# Mutating an antibody Fv against a BrnT family toxin

The target, a BrnT family toxin from Alphaproteobacteria (possibly one domain of it): MKIEYDEAKRLKILKERGLDLRESTEVLAGVYAEIEDARKDYGEARYRVWGFLRGRRVMLVWTPRGNAHRIITMRYAHEQEHEAIFRTLD

The starting Fv, numbered sequentially along each chain (H: heavy, L: light; target residues have no prefix): VH: EVQLQQSGAELVRAGSSVKMSCKASGYDFTKFLMNWVKQRPGQGLEWIGYINAKNGKTKYNEKFKGKTTLTVDKSSSTAYMQLRSLTSEDSAVYFCARPGDDDATNAFAYWGQGTTLTVSS VL: DIQMTQTTSSLSASLGDRVTISCRASQDIIIFLNWYQQKPDGTVSLLIYYALRLASGVPSRFSGSGSGTDYSLTISNLEQEDIATYFCQQDLESPLTFGGGTKLEIK

A model of the two together, with the target as the first chain:
């Protein structure tokens, strides 16, 4: 799986949240739920993903770049939000 | 500091048209959709639609198609809303609103102060 | 279209009280529910997004809960500045739709 990201944003998120966008490949390789972002007209599709990183609940946003995933952001997710999304998988 | 400054109150006759403005400052105007919301006196809020400030593409709530036209002027960082064939049902406060900076949400974190439109017979 | 219903149009409460405002969606909106506050002067601000996350600068006495079709906004330790009308709004799909609002007054 190929990923991209803005290096300056990766460093900011790593400093502020303790999350590295490079580890998004682990999230996308595991169990996750994905919903298309309602903001369709930013000129590109965006996808919101609730999954796991090292057993911790996370949420990330990505957009297609050819055959790569451009990772826009990642954060820890509250248990309640994460569980609600996973209920929609049935 | 993100600010959305709307044009002043309007008093106009039924049957005419009006164009109101929303001037943005404190951010890159082309990076966010500009949304418009209607509030009739004593009533809730209605989403009118949005305009993509970068390319001018719009999406309208079907209820407001034919009534409204959304435009932008990138050089002045200003969004406009025109209402045509005005009736008393168009008397309302109109807001512009922008999503927050968090890429993970579409919630409207920034609102203009509102423009009051009064349509007289 | 998704209908948003706030069955309580107004509430009265005392300073220091805990108040819960309800919102119901006509179909499952998962967690894509926002809460807005409109002050008496007409000023609108975002309180809550994703049903439970506080917007920047919002006091911790505000909290949100719910999923699926049923949602609540809770205000603990009411203060004078909390006099406002509160609107829920779904952003799962277009058209974006708002509840009818709940006006909160302090006795």
């Amino acid at each position: 799986m190929k990923i991209e990201y803005d290096e300056a944003k990766r460093l900011k998120i790593l400093k502020e949240r303790g999350l590295d966008l490079r580890e998004s490949t682990e999230v996308l390789a595991g169990v996750y739920a994905e919903i298309e972002d309602a903001r369709k007209d930013y000129g590109e599709a965006r996808y919101r993903v609730w999954g796991f990183l090292r057993g911790r609940r996370v949420m990330l946003v990505w957009t297609p770049r050819g055959n790569a995933h451009r990772i826009i952001t990642m954060r820890y997710a509250h248990e309640q939000e994460h569980e609600a999304i996973f209920r929609t998988l049935d | 500091e993100v600010q959305l400054q709307q044009s002043g109150a309007e008093l106009v006759r039924a049957g005419s048209s009006v164009k109101m403005s929303c001037k943005a400052s404190g951010y890159d105007f082309t990076k966010f959709l500009m949304n418009w919301v209607k509030q009739r006196p004593g009533q809730g809020l209605e989403w009118i639609g949005y305009i993509n400030a970068k390319n001018g593409k719009t999406k309208y709530n079907e209820k407001f198609k034919g009534k409204t036209t959304l435009t932008v002027d990138k050089s002045s960082s200003t969004a406009y809303m025109q209402l045509r064939s005005l009736t008393s049902e168009d008397s309302a406060v109109y807001f512009c609103a922008r999503p927050g900076d968090d890429d993970a949400t579409n919630a409207f974190a920034y609102w203009g102060q509102g423009t009051t439109l009064t349509v007289s017979s | 279209d998704i209908q948003m219903t706030q069955t309580t149009s107004s509430l009265s409460a005392s300073l220091g009280d805990r108040v819960t405002i309800s919102c119901r969606a006509s179909q499952d909106i998962i967690i894509f529910l926002n809460w807005y506050q409109q002050k008496p002067d007409g000023t609108v601000s975002l309180l809550i997004y994703y049903a439970l996350r506080l917007a920047s600068g919002v006091p911790s006495r505000f909290s949100g809960s719910g999923s699926g079709t049923d949602y609540s906004l809770t205000i603990s330790n009411l203060e004078q500045e909390d006099i406002a009308t509160y609107f829920c709004q779904q952003d799962l799909e277009s058209p974006l739709t708002f509840g009818g609002g709940t006006k909160l007054e302090i006795k």

All structures and binding effects here were predicted by computer, not measured.

1. Judged against the starting template, H:Leu33His/H:Asn106Trp/L:Tyr50Trp diminished predicted binding. H:Leu33 had rested on Tyr42, H:Asn106 had hydrogen-bonded to Asp37 and Arg39, and L:Tyr50 to Arg48. The bulkier rings may have disrupted these contacts, but the variant could not be placed reliably, so the cause stayed open.

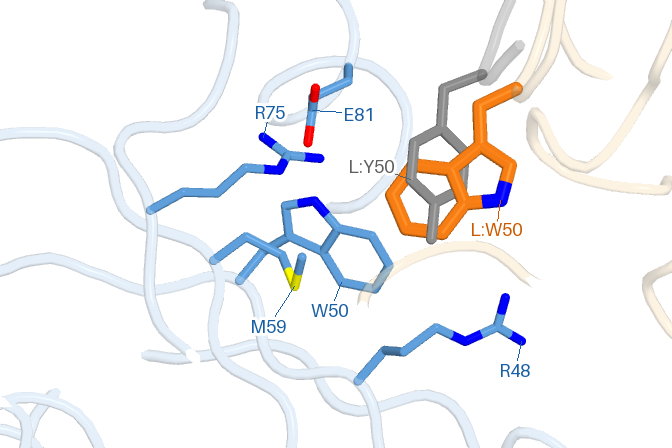
L:Tyr50Trp near Arg48 and Trp50, with the old side chain gray, the new one orange and target residues blue. Each close-up shows one of several predicted models, with close polar atoms joined by dashes; the text goes by what most predictions agree on, which may be fewer bonds.

2. The predicted result for H:Ala104Asp was an improvement, making it the template. Alanine had only touched Met59. Aspartate kept that contact and added a salt bridge to Arg75, probably helping by giving this positive charge a partner. L:Tyr50 also settled against Trp50.

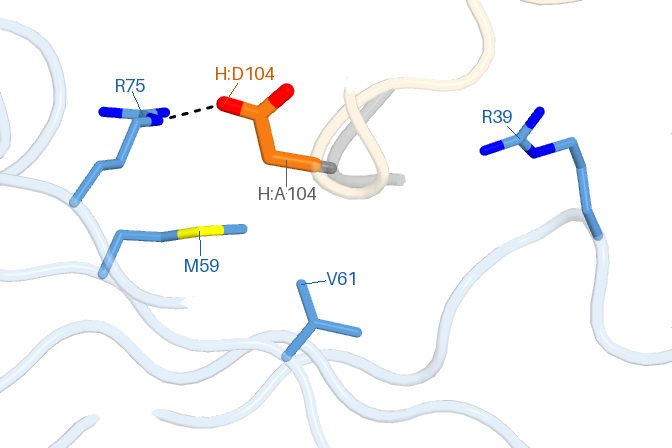
H:Ala104Asp near Met59 and Arg75.

3. With L:Phe32Leu, predicted binding was sharply down. The phenyl ring had lain against Ile35, Arg48, Trp50 and Ile85, while leucine merely grazed the first two. This largely hydrophobic patch seemed to need a broad ring, and a new salt bridge from L:Asp91 to Arg39 did not compensate.

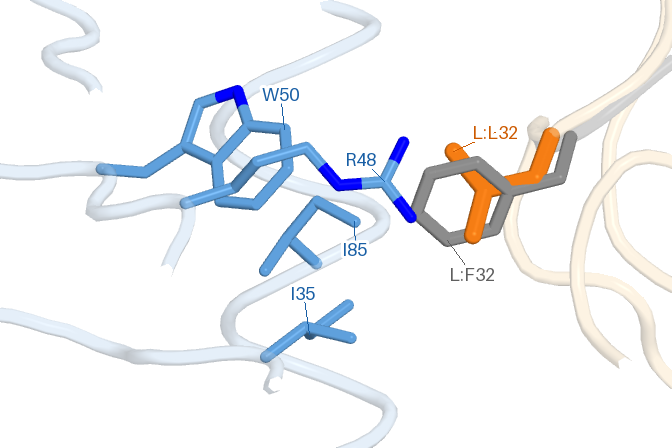
L:Phe32Leu near Ile35, Arg48, Trp50 and Ile85.

4. The binder bearing H:Phe32Leu/H:Asp102Tyr was predicted to perform much like the template, which stayed. The original residues had only brushed Tyr42 and Arg17, respectively, and neither replacement made lasting contact. There was apparently little to lose here.

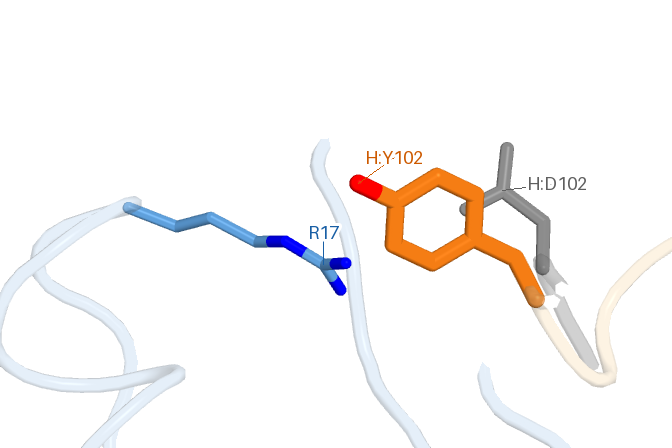
H:Asp102Tyr near Arg17.

5. What H:Asp103Tyr/H:Ala109Phe did to predicted binding was strengthen it, and both were carried forward. H:Tyr103 traded salt bridges with Lys9 and Arg46 for packing against Tyr42 and Arg46, keeping Ile72. Neighboring H:Asp102 took over Lys9 and reached Thr73, which may have offset the lost charge. H:109 stayed off the target, and L:Phe32 lost contact with Arg48 and Trp50. Neither mutation could be credited alone.

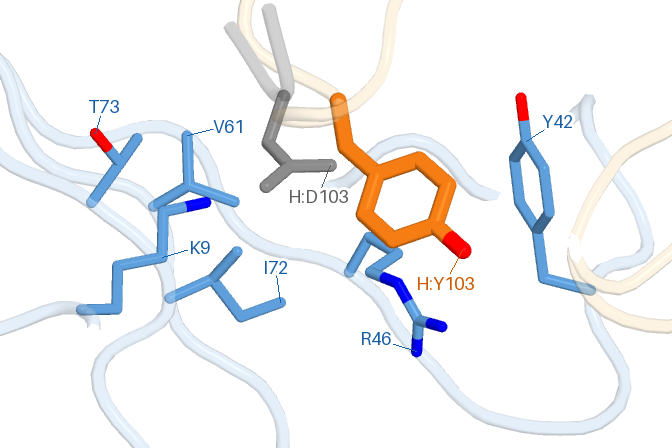
H:Asp103Tyr near Lys9, Tyr42, Arg46 and Ile72.

6. Predicted affinity for H:Leu33Arg/H:Tyr50Glu/H:Asp104Trp was severely compromised, with no trustworthy binding geometry. H:Leu33 had leaned on Tyr42, and H:Tyr50 had skimmed Asp41. Tryptophan could not replace the salt bridge from H:Asp104 to Arg75, and the other mutations may have put like charges near Arg39 and Asp41.

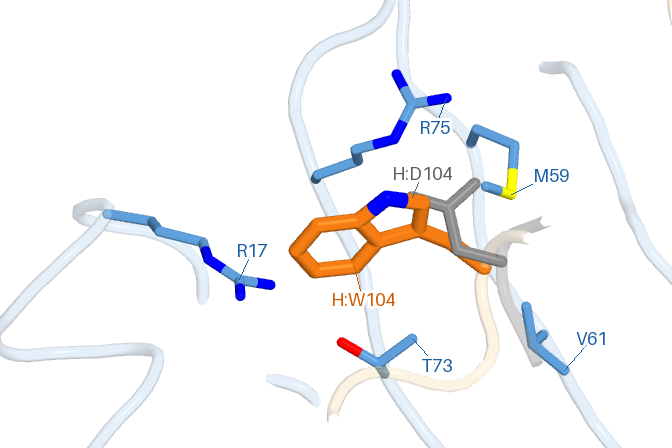
H:Asp104Trp near Met59 and Arg75.

7. Against the template, L:Ile31Leu/L:Leu92Ala greatly diminished predicted binding and left the complex uncertain. L:Ile31 had sat against Gln80, Glu81 and Ala84 on a target helix, whereas L:Leu92 had no stable contact. The old contacts did not explain so large a loss from such modest changes.

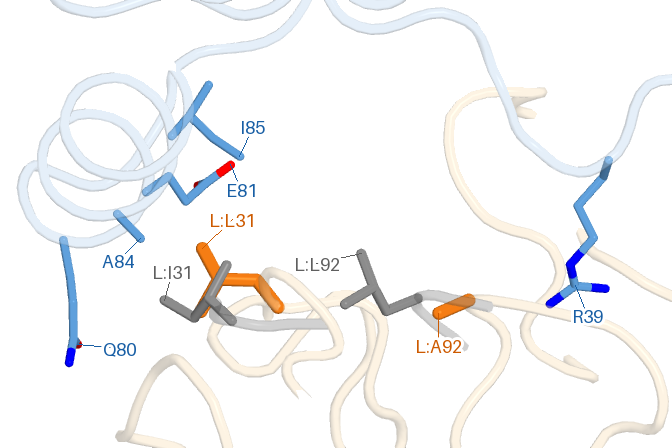
L:Ile31Leu/L:Leu92Ala with Arg39, Gln80, Glu81 and Ala84.

8. H:Asn55Pro/H:Asp102Tyr amounted to a large predicted setback, with no dependable placement. H:Asn55 had hardly reached Asp41, but H:Asp102 now formed salt bridges with Lys9 and Arg17 and touched Thr73. A mutation tolerated in variant 4 thus had more to destroy, although proline may also have distorted CDR-H2.

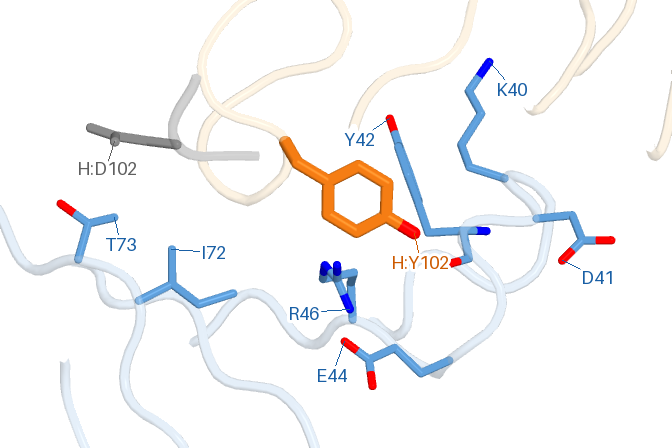
H:Asp102Tyr laid onto the template's pose, with Arg46, Ile72 and Thr73.

9. For H:Leu33Asp/H:Thr58Ala/H:Tyr103Gly, predicted binding was up, and this became the template. H:Asp33 gave up leucine's contact with Tyr42, H:58 remained off the target, and H:Gly103 only skimmed Arg46, Val61, Ile72 and Thr73. The gains lay elsewhere: H:Asp102 made a backbone hydrogen bond to Lys9, H:Tyr50 met Arg39, and L:Phe32 regained Arg48. Glycine may have let CDR-H3 settle better, but it was not tested alone.

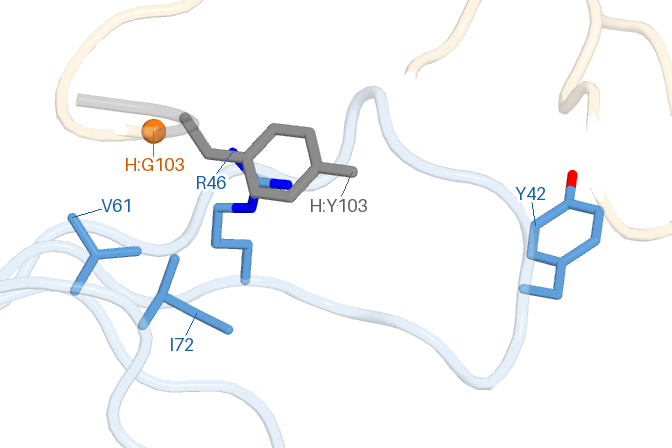
H:Tyr103Gly near Tyr42, Arg46, Val61 and Ile72.

10. The H:Tyr50Phe/L:Ile30Met variant roughly matched the template in predicted binding and was not kept. Without its hydroxyl, H:50 lost a hydrogen bond to the Arg39 backbone, but still lay against that residue and added Tyr42. L:Met30 exchanged Ala84 and Ile85 for Ile35 while keeping Thr88. These trades may have canceled out.

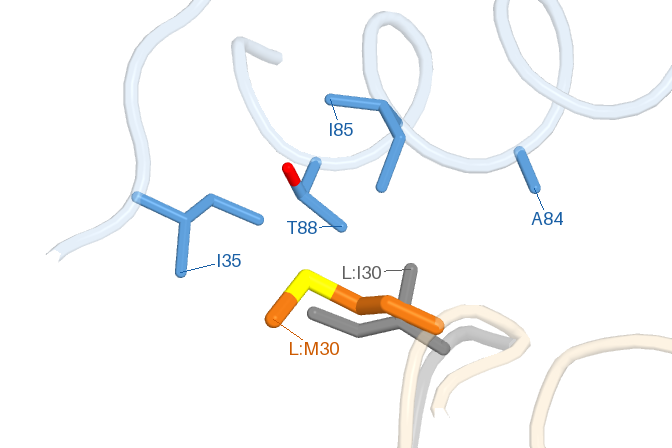
L:Ile30Met near Ile35, Ala84, Ile85 and Thr88.

11. The effect of L:Tyr50Lys/L:Leu52Tyr was to weaken predicted binding greatly, leaving no credible docked structure. L:Tyr50 had hydrogen-bonded to Arg48 and rested on Trp50, while L:Leu52 had fitted against His78 and Gln80. Lysine may have been repelled by Arg48 and Arg75, or the new tyrosine may have been too bulky.

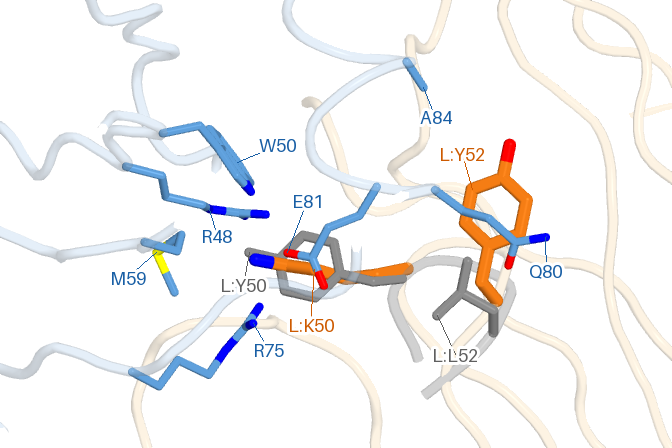
L:Tyr50Lys/L:Leu52Tyr near Arg48, Trp50, Arg75 and Gln80.

12. Expected affinity for H:Asn52Glu/H:Asn55Gly/L:Phe32Gly was badly compromised. H:52 lost its hydrogen bond to Glu44, H:55 lost a faint contact there, and L:Gly32 left Ile35, Arg48, Trp50 and Ile85 without their ring. Given variant 3, removing the phenylalanine was probably a major cause.

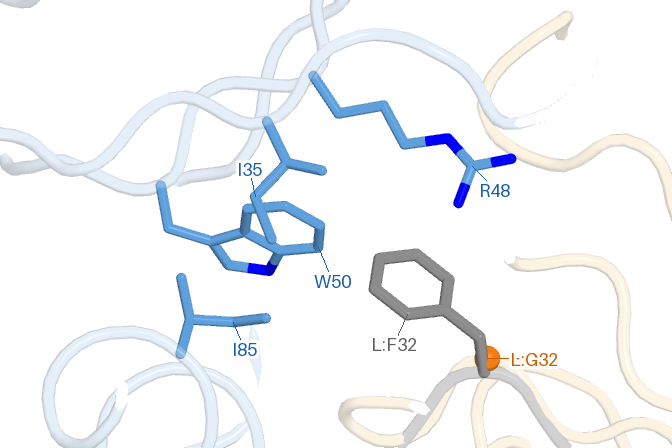
L:Phe32Gly near Ile35, Arg48, Trp50 and Ile85.

13. Compared with the template, L:Ile30Val/L:Leu96Val conferred essentially no change in predicted binding and was set aside. L:Val30 still covered Ala84, Ile85 and Thr88, suggesting that a smaller hydrophobic group sufficed. L:Val96 drew back from Arg39, and L:Tyr50 lost its hydrogen bond to Arg48, without an evident net cost.

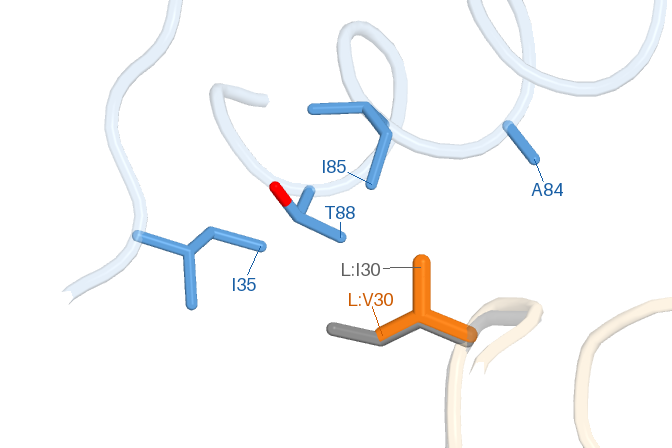
L:Ile30Val near Ala84, Ile85 and Thr88.

14. H:Asn35Asp/L:Ser94Leu came out as a predicted improvement and became the template. Neither original residue had engaged the target steadily. H:Asp35 now formed a salt bridge with Arg39, as did H:Asp33, and L:Leu94 nestled against Ala38. Charge pairing and nonpolar contact on the same target loop could both have contributed.

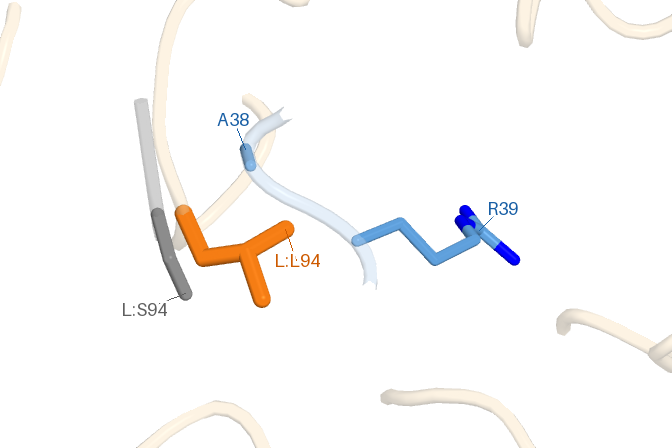
L:Ser94Leu near Ala38 and Arg39.

15. The call for L:Tyr50Asp/L:Arg53Gln/L:Leu92Phe was that predicted binding went down. L:Asp50 formed salt bridges with Arg48 and Arg75, but lost Trp50 and sat near the like-charged Glu81. L:Gln53 relieved a repulsion with Arg75, yet lost His78 and reduced the Glu81 salt bridge to a hydrogen bond. L:92 remained marginal. H:Asp33 also lost Arg39, and H:Asp102 swapped Lys9 for Lys12. The new charge pairs apparently did not repay these losses.

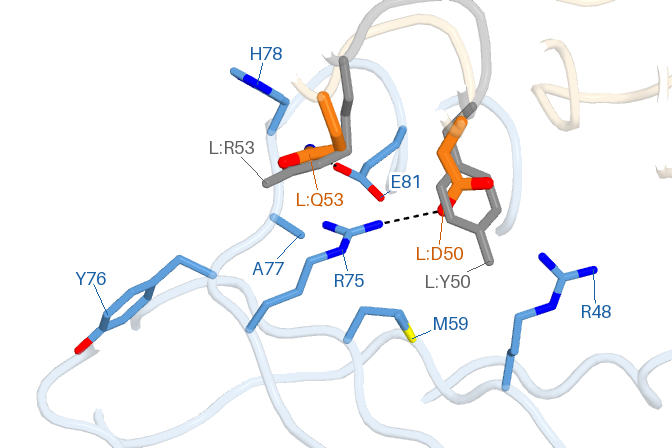
L:Tyr50Asp/L:Arg53Gln near Arg48, Arg75, His78 and Glu81.

16. The binder bearing H:Asp104Arg/L:Leu96Phe fell far below the template in predicted binding. H:Arg104 still touched Met59, but forfeited the Arg75 salt bridge and brought positive charge close to Arg17, which H:Asp102 no longer paired with. L:Phe96 gained packing against Ala38 and Arg39, so the charge reversal was the likelier cause.

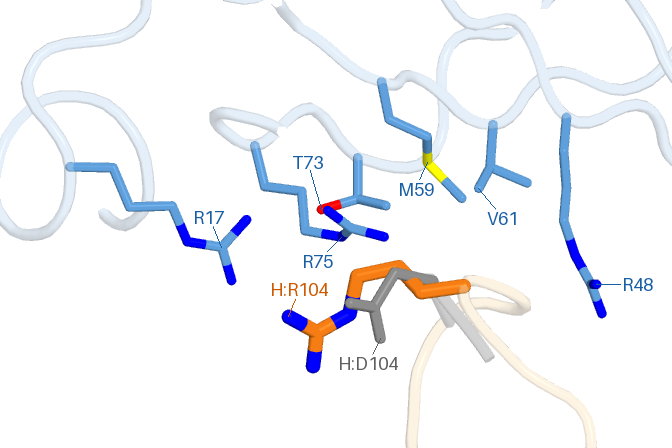
H:Asp104Arg near Arg17, Met59 and Arg75.

17. What L:Tyr50Ile did to modelled binding was weaken it. Isoleucine touched Glu81 but replaced neither the hydrogen bond to Arg48 nor the contact with Trp50, and H:Asp102 lost its Arg17 salt bridge. Hydrophobicity alone seemed a poor substitute for a ring carrying a hydroxyl.

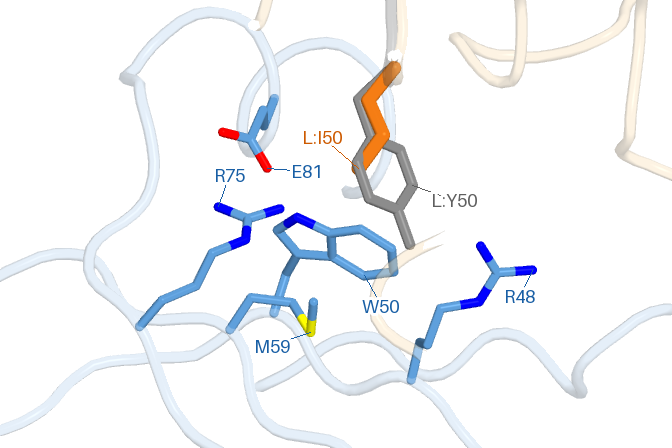
L:Tyr50Ile near Arg48, Trp50 and Glu81.

18. Predicted affinity for H:Gly103Glu/L:Ile31Leu was heavily compromised. H:Glu103 reached Lys9 and Ile72, but H:Asp102 lost its Lys9 salt bridge and its hold on Thr73, suggesting competition between the acids. L:Leu31 kept Glu81 and Ala84 and added Gln80, though its presence in variant 7 as well left it under suspicion.

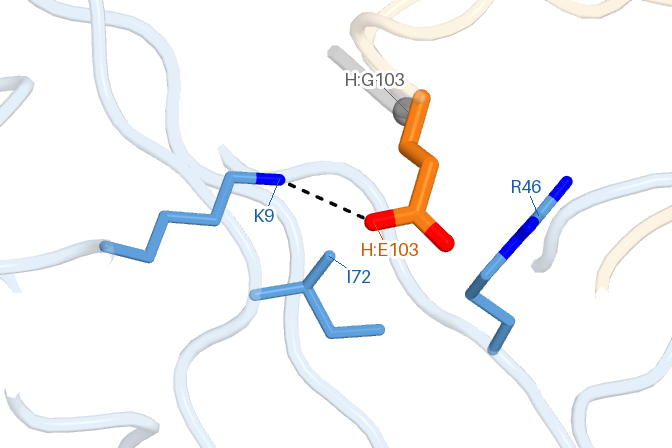
H:Gly103Glu near Lys9, Arg46 and Ile72.

The best design overall was variant 14, predicted to bind far better than the start, with a confidently modelled interface. It carried H:Leu33Asp/H:Asn35Asp/H:Thr58Ala/H:Asp103Gly/H:Ala104Asp/H:Ala109Phe/L:Ser94Leu.

Its sequence: VH: EVQLQQSGAELVRAGSSVKMSCKASGYDFTKFDMDWVKQRPGQGLEWIGYINAKNGKAKYNEKFKGKTTLTVDKSSSTAYMQLRSLTSEDSAVYFCARPGDDGDTNAFFYWGQGTTLTVSS VL: DIQMTQTTSSLSASLGDRVTISCRASQDIIIFLNWYQQKPDGTVSLLIYYALRLASGVPSRFSGSGSGTDYSLTISNLEQEDIATYFCQQDLELPLTFGGGTKLEIK

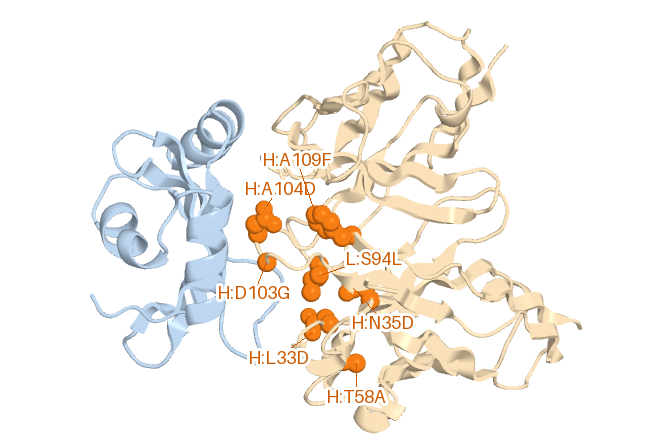
The final complex, with the target pale blue, the binder pale orange and mutated side chains as orange spheres.

The predictions favored heavy-chain acids facing the target's basic residues: H:Asp33 and H:Asp35 at Arg39, H:Asp102 at Lys9 and Arg17, and H:Asp104 at Arg75. H:Asn106 added a hydrogen bond to Asp37, and the best design had glycine at H:103.

On the light chain, they favored rings at L:Phe32 and L:Tyr50, against Arg48 and Trp50. Aliphatic side chains at L:30, L:31 and L:52 covered the stretch from His78 to Thr88, with L:30 the most evidently flexible in choice. L:Arg53 paired with Glu81, and L:Leu94 met Ala38.

The clearest things to avoid were shrinking L:Phe32 and replacing L:Tyr50. On the weaker evidence of combined mutations, the predictions also disfavored arginine or tryptophan at H:104, removing H:Asp102 once it was engaged, glutamate at H:103 and leucine at L:31.